The target is a hemerythrin family protein from Comamonadaceae: MNIEWKDSYLVGDGRIDSQHRHLFKLADLVVNAPDQNEFRLAAMQLYGYMRTHFADEEILMRTSNYPAYHEHQQLHNELLTRFNAISHSFAQGVWNKDEILAFMTTWLLEHIGQEDAKIAAYIRQQSP

The starting binder is a nanobody (VHH): QVQLQESGGGLVQAGGSLRLSCAASGNTSDIYVSGWYRQAPGKEREFVASIFLEWFTEYADSVKGRFTISRDNAKNTVYLQMNSLKPEDTAVYYCAVIVAGTGYYGLEYAYWGQGTQVTVSS

Folding the sequences together gives this model.
């Protein structure tokens, strides 16, 4: 299975778009990990980068007075919680590629393509 | 900015046990990997154990089955339970952490403790 970047995911902010491209690369490493050791290494990189990306996005939302900041932050927390649960199941010997793919699809398509795009659209409207 | 303080080292006879602690303070919510390393006199520092989040653990071959790494999130503390100690385990033991949000995208430890001495007598 491939998680593939598409230009339709661009939100129009250079820093956020660069981070989104890197997240797709790391998610592809997780989904295609051939064994537990490669999964662990890819998951560590993805988790750390997700935390960094969410922190940068939350700063952007606060500094722009984004009205749905708390709702968006809750989405970040839910994604991190689900990732942690997948990692815990994997550590117990339960390795389900369909669950990993479902998480990556939810994270990448719904969050980046829809929720993060709303932030960029809001910021553009505030500075005509 | 994380500060790490190791404790629990000391002198123990071969076959004995020790538990090392690594207490973290500062911006500890960003820690997602914690590890233990050791350095014997005249040797290079070597990996001992690591823990990702609370349950992914890894051990050096020389300590597998004898050492256990664990984490208590409420205390921001990582432990190394060392059983069946051998004279070869004599070293200064260092804890180290990987943190999010510091620009580290690889698996490099950002902060290190000052170390605690473990001496195993024969």
């Amino acid at each position: 299975m491939n998680i593939e970047w598409k230009d339709s995911y661009l939100v129009g902010d250079g820093r956020i778009d660069s981070q989104h491209r890197h997240l797709f690369k790391l998610a592809d490493l997780v989904v295609n990990a051939p064994d537990q050791n490669e999964f662990r290494l890819a998951a560590m990189q993805l988790y750390g980068y997700m935390r960094t990306h969410f922190a940068d996005e939350e700063i952007l939302m606060r500094t722009s007075n984004y009205p749905a900041y708390h709702e968006h932050q809750q989405l970040h927390n839910e994604l991190l919680t689900r990732f942690n649960a997948i990692s815990h199941s994997f550590a117990q010997g339960v390795w389900n590629k369909d669950e990993i793919l479902a998480f990556m699809t939810t994270w990448l398509l719904e969050h980046i393509g829809q929720e993060d795009a709303k932030i960029a659209a809001y910021i553009r409207q505030q500075s005509p | 900015q994380v500060q790490l303080q190791e404790s629990g080292g000391g002198l123990v006879q071969a076959g004995g046990s020790l538990r090392l602690s690594c207490a973290a303070s500062g911006n500890t919510s960003d820690i997602y990997v914690s590890g233990w390393y050791r350095q014997a006199p005249g040797k290079e520092r070597e990996f001992v154990a690591s823990i990702f989040l609370e349950w992914f653990t890894e051990y050096a071959d020389s300590v597998k089955g004898r050492f256990t790494i664990s984490r208590d999130n409420a205390k921001n503390t990582v432990y190394l339970q060392m059983n069946s100690l051998k004279p070869e385990d004599t070293a200064v033991y260092y804890c180290a952490v990987i943190v999010a949000g510091t620009g580290y995208y690889g698996l490099e430890y950002a902060y290190w403790g000052q170390g605690t001495q473990v001496t195993v007598s024969s």

The site is a helical surface of the target. At its centre, target Ala43, Met44, Tyr47 and Gly48 form a largely nonpolar patch, covered by binder Tyr32, Val33, Phe52, Leu53 and Leu107. On one side, CDR2 meets target Arg40 and the stretch from Ser87 to Ala91. On the other, CDR1 and CDR3 meet target Arg51, and CDR3 reaches Tyr49 and Thr52. Numbering is sequential along each chain and follows no antibody scheme.

All structures and mutation effects described here come from computation, and none from experiment. Each design is built from and compared with the reference, the best binder so far, which at first is the starting nanobody.

## Design 1: F52W+F56H

With F52W+F56H, predicted affinity falls sharply, and neither mutation is kept. In the reference, binder Phe52 lies against target Ala43, Met44 and Tyr47, while binder Phe56, also in CDR2, touches target Phe39, Arg40, Ser87, Phe90 and Ala91. The variant cannot be placed reliably on the target. Tryptophan may crowd the central patch, or histidine may be too polar for its surroundings, but the two effects cannot be separated.

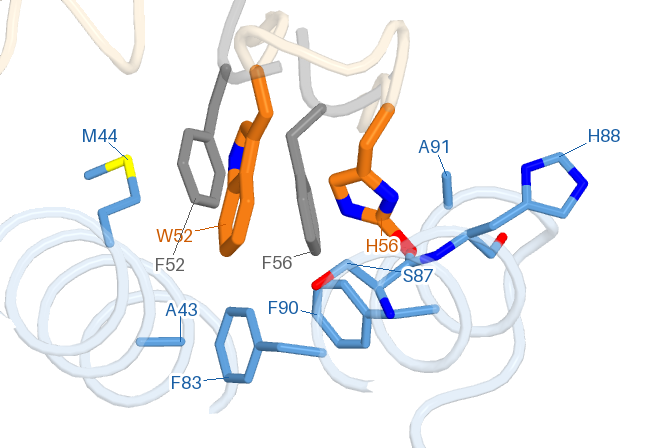
F52W+F56H, with old side chains in gray, new ones in orange, and target residues including Met44, Phe83, Ser87 and Phe90 in blue. These views use one predicted model apiece and draw its polar contacts as dashes; the text counts only contacts that most of the models share.

## Design 2: L53I

L53I gives a poorer predicted binder, so the reference stands. Binder Leu53 in CDR2 rests on target Tyr47, and with isoleucine the binding mode becomes uncertain. Since the two side chains match in size and are similarly hydrophobic, the likely cause is shape: isoleucine branches closer to the backbone.

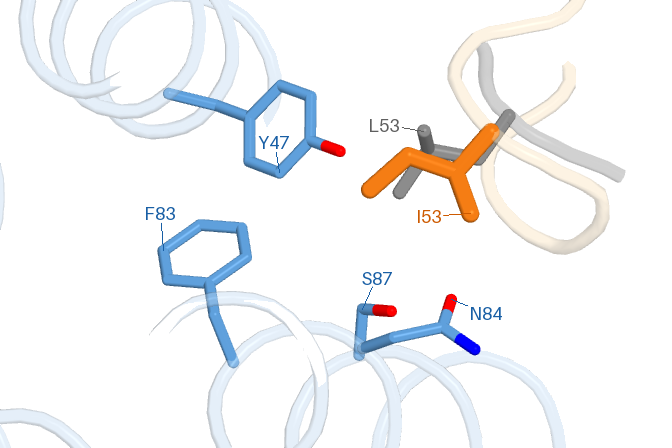
L53I with target Tyr47, Phe83, Asn84 and Ser87.

## Design 3: T102S

T102S leaves predicted affinity essentially unchanged and is not adopted. Neither threonine nor serine at this CDR3 position holds a persistent contact with the target here, which may be why losing a methyl group matters little.

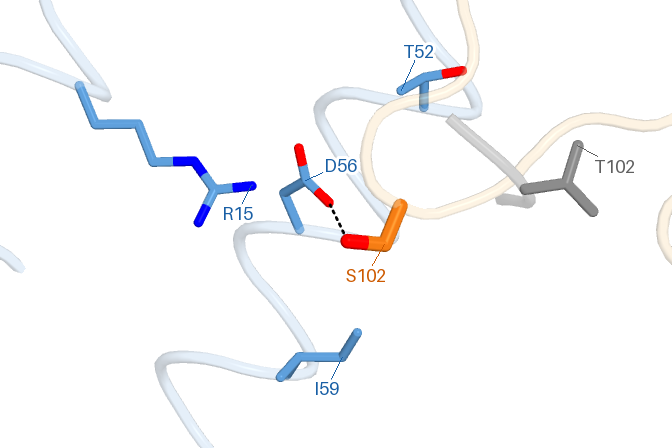
T102S, with the old binder laid onto the new pose, near target Arg15, Thr52, Asp56 and Ile59.

## Design 4: F56V

With F56V, predicted affinity rises, and this design becomes the reference. Valine keeps the contacts of binder Phe56 with target Arg40, Ser87 and Phe90 but gives up those with Phe39 and Ala91. Meanwhile binder Phe52 gains a contact with target Phe83. A smaller side chain that is still hydrophobic plausibly lets CDR2 settle more closely against the helices, so fit may count for more than reach.

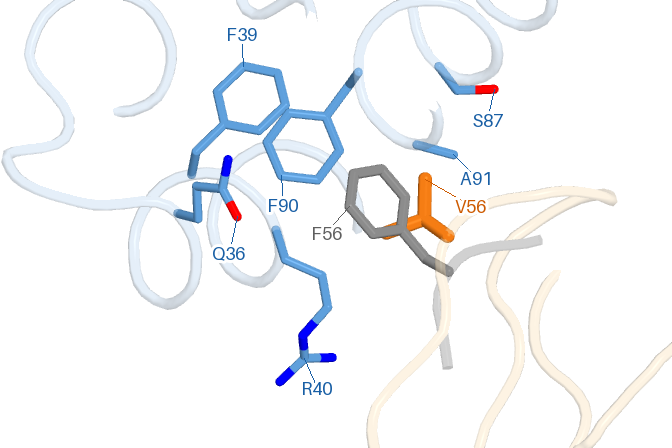
F56V among target Phe39, Arg40, Ser87, Phe90 and Ala91.

## Design 5: S29G+F52Y

The S29G+F52Y design is a much poorer predicted binder and is set aside. In the reference, binder Ser29 in CDR1 makes a backbone hydrogen bond to target Arg51, and binder Phe52 sits among target Ala43, Met44, Tyr47 and Phe83. No dependable complex emerges for the variant. Tyrosine may push a hydroxyl into a nonpolar pocket, and glycine may loosen CDR1; either or both could be responsible.

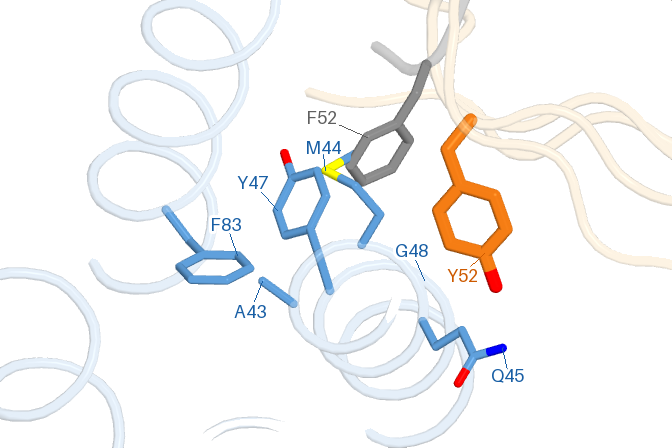
F52Y with target Ala43, Met44, Tyr47 and Phe83.

## Design 6: E54D

Predicted affinity falls steeply with E54D, and the glutamate stays. Binder Glu54 in CDR2 only grazes target Asn84, yet shortening it by one methylene leaves the pose unresolved. So slight a contact does not explain the loss, though an effect on the shape of the CDR2 turn is possible.

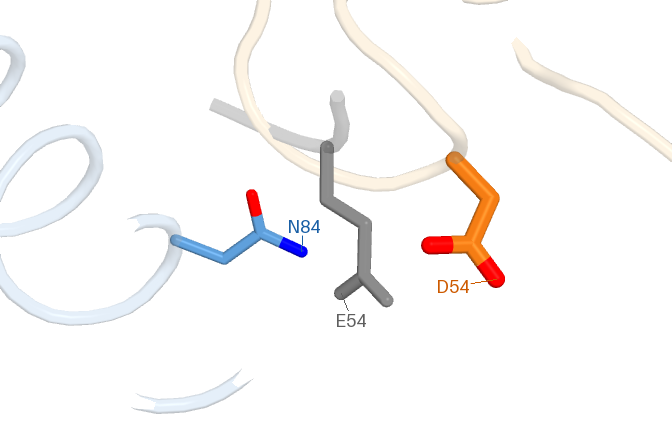
E54D beside target Asn84.

## Design 7: Y32M

Y32M makes a far poorer predicted binder and is dropped. Binder Tyr32 in CDR1 covers target Tyr47 and Gly48, whereas the methionine variant has no well-defined placement. Glycine leaves an open, flat spot on a helix, which a rigid ring probably covers better than a flexible chain does.

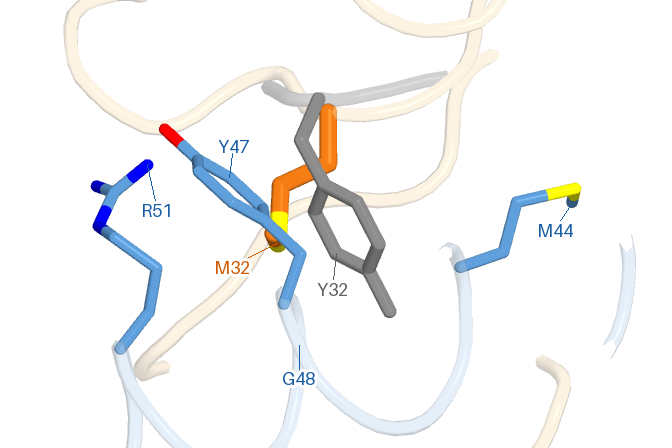
Y32M, with the variant laid onto the earlier pose, near target Met44, Tyr47, Gly48 and Arg51.

## Design 8: F52W+L53Y

F52W+L53Y brings a large fall in predicted affinity, leaving the reference unchanged. Binder Phe52 occupies the central patch, with binder Leu53 beside it on target Tyr47 and Asn84. Once both are enlarged, their contacts can no longer be assigned with confidence. Every design so far with a larger ring at position 52 fares badly, which suggests limited room, although each also carries a second mutation.

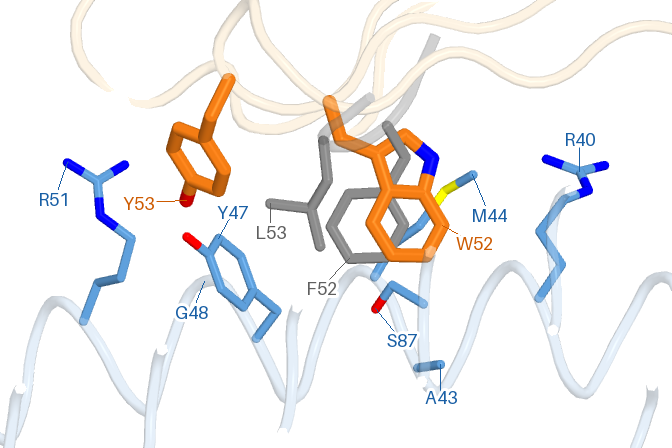
F52W+L53Y with target Arg40, Ala43, Met44, Tyr47, Arg51 and Ser87.

## Design 9: V33L+W55Y

The V33L+W55Y design is a far poorer predicted binder, and both mutations are discarded. Binder Val33 in CDR1 touches target Met44, and binder Trp55 in CDR2 leans on target His88. The variant has no trustworthy pose. Leucine may be too long for the space beside the methionine, or tyrosine may cover the histidine less well, but neither change is tested alone.

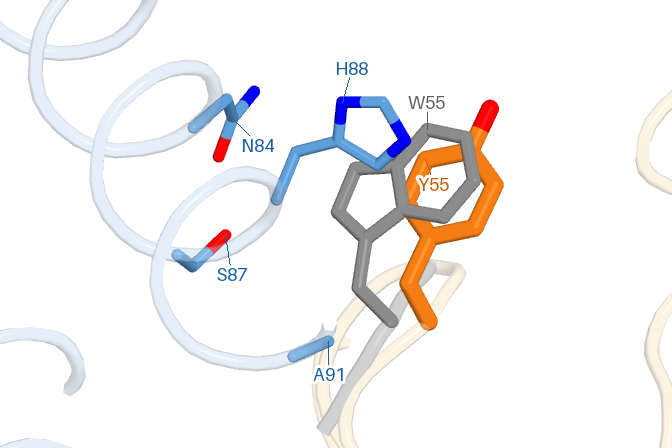
W55Y with target Asn84, Ser87, His88 and Ala91.

## Design 10: V56F+L107G

With V56F+L107G, predicted affinity falls a long way, and the reference holds. The restored binder Phe56 again reaches target Phe39, in addition to Arg40, Ser87 and Phe90. In CDR3, binder Leu107 lies on target Met44 and Gln45, while glycine makes no lasting contact. Binder Val33 also loses target Met44, and binder Phe52 loses target Phe83. Both mutations probably contribute, since one undoes a favorable change and the other removes a hydrophobic side chain from the centre.

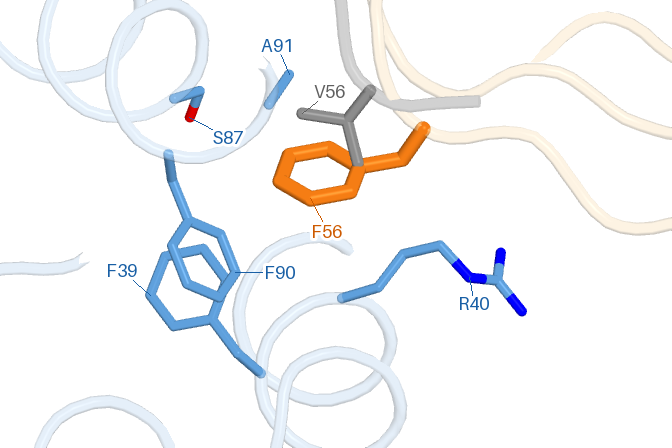
V56F among target Phe39, Arg40, Ser87, Phe90 and Ala91.

## Design 11: E58D+Y105N

E58D+Y105N gives a better predicted binder, and both mutations pass into the reference. In CDR2, binder Asp58 keeps the packing and salt bridge that glutamate makes with target Arg40. In CDR3, binder Tyr105 only brushes target Leu26 and Gln45 in the outgoing reference, and asparagine finds no stable partner. Binder Trp55 gains a contact with target Asn84. The shorter acid may hold the arginine with less loss of flexibility, but this comparison alone cannot assign the gain to either mutation.

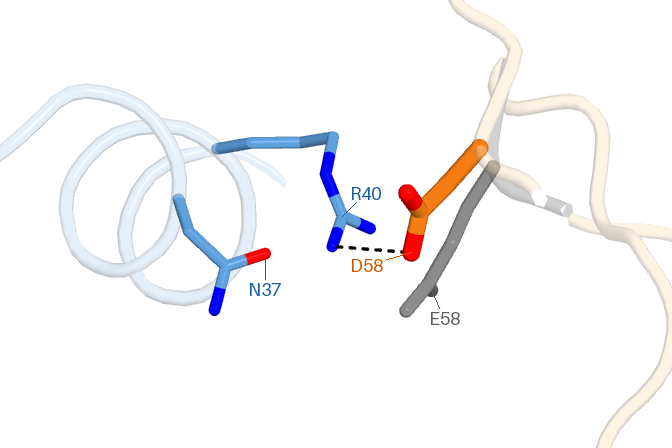
E58D with target Asn37 and Arg40.

## Design 12: L107G

L107G on its own makes predicted affinity fall sharply, so the leucine is retained. Binder Leu107 nestles against target Leu41, Met44 and Gln45, whereas glycine loses all of these and merely skims target Thr52. The single mutation shows that this position matters in itself, presumably because leucine buries nonpolar surface and anchors CDR3.

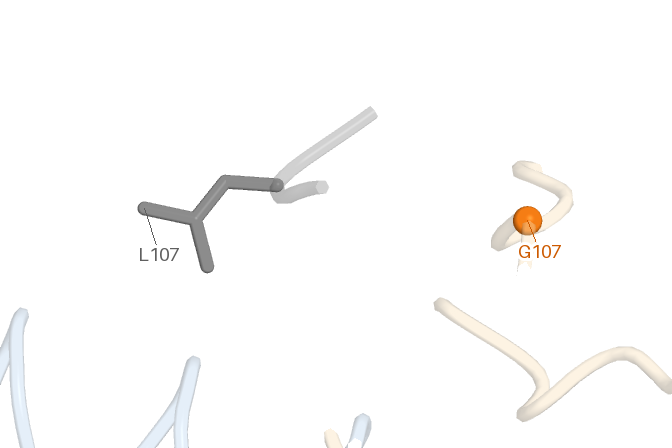
L107G, with the old binder laid onto the new pose and no target residue close enough to be drawn.

## Design 13: V56E

V56E yields a much poorer predicted binder and is not carried forward. Binder Val56 fits against target Arg40, Ser87 and Phe90, and with glutamate no convincing arrangement is found. Although the arginine offers an opposite charge, the position appears to call for nonpolar packing, and stripping water from a carboxylate beside target Phe90 is likely to be costly.

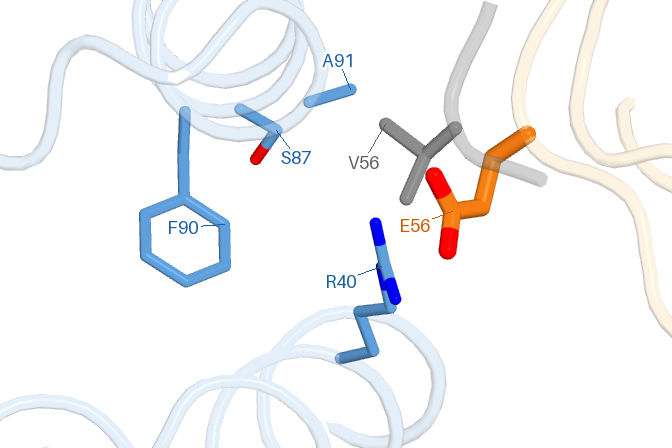
V56E with target Arg40, Ser87, Phe90 and Ala91.

## Design 14: N105Y

Predicted affinity rises with N105Y, making this design the reference. Where binder Asn105 has no regular partner, the restored tyrosine lies against target Tyr49 and Thr52 and forms a hydrogen bond to target Asp56. Its ring and hydroxyl seem well matched to this partly aromatic, partly polar edge. The binder now differs from design 4 only by E58D, so the gain in design 11 appears to come from the aspartate, in spite of the asparagine.

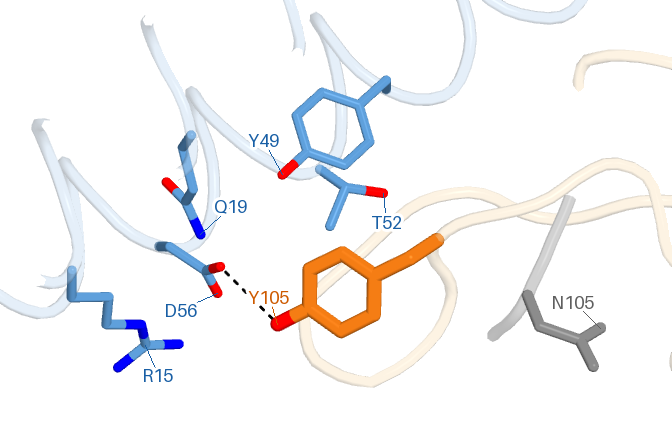
N105Y, with the old binder laid onto the new pose, near target Arg15, Gln19, Tyr49, Thr52 and Asp56.

## Design 15: I31K

The I31K design is a far poorer predicted binder, and the reference is kept. Binder Ile31 in CDR1 makes only glancing contact with target Arg51, and the lysine variant cannot be positioned with confidence. Lost packing hardly accounts for this. Repulsion from the arginine or a disturbed CDR1 conformation might.

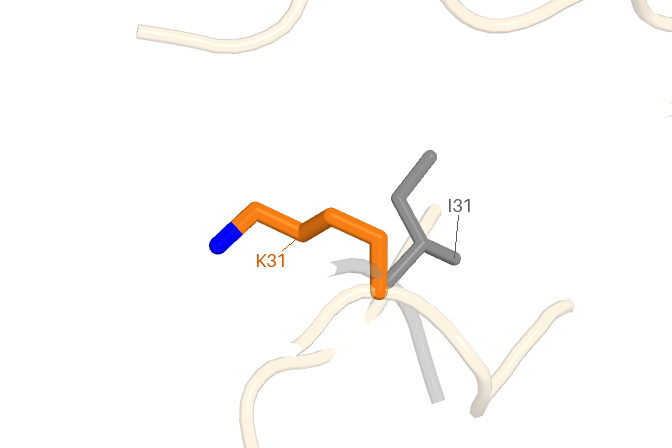
I31K, with no target residue close enough to be drawn.

## The resulting binder

The best overall is design 14, a far better predicted binder than the starting nanobody, from which it differs by F56V+E58D.

Its sequence is: QVQLQESGGGLVQAGGSLRLSCAASGNTSDIYVSGWYRQAPGKEREFVASIFLEWVTDYADSVKGRFTISRDNAKNTVYLQMNSLKPEDTAVYYCAVIVAGTGYYGLEYAYWGQGTQVTVSS

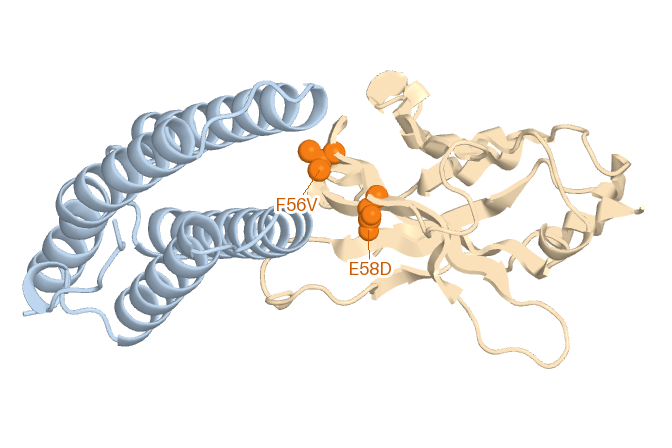
The whole final complex, with the target in pale blue, the binder in pale orange and the side chains that differ from the start, F56V+E58D, as orange spheres.

## What the target asks of a binder

The final interface is modelled with confidence. At its centre, the predictions favor closely fitted hydrophobic side chains: binder Tyr32 over target Tyr47 and Gly48, binder Phe52 and Leu53 against target Tyr47 and Phe83, and binder Val33 and Leu107 on target Met44. Single mutations support the choices at positions 32, 53 and 107. The evidence for positions 33 and 52, and for binder Trp55 on target His88, comes only from paired mutations.

Around target Arg40, they favor a compact nonpolar residue at binder position 56 and a short acid at 58. On the opposite flank, tyrosine at binder position 105 supplies both packing and a hydrogen bond. There the final model also has binder Thr102 engaging target Asp56 and Ile59, with backbone hydrogen bonds from binder Ser29 to target Arg51 and from binder Gly101 and Tyr104 to target Thr52.

In the binder, the predictions argue against removing the side chain at 107, replacing the ring at 32, moving the branch at 53, placing an acid at 56 and, less certainly, enlarging the ring at 52. They also favor keeping Ile31 and Glu54, where mutation greatly lowers predicted affinity even though both scarcely touch the target.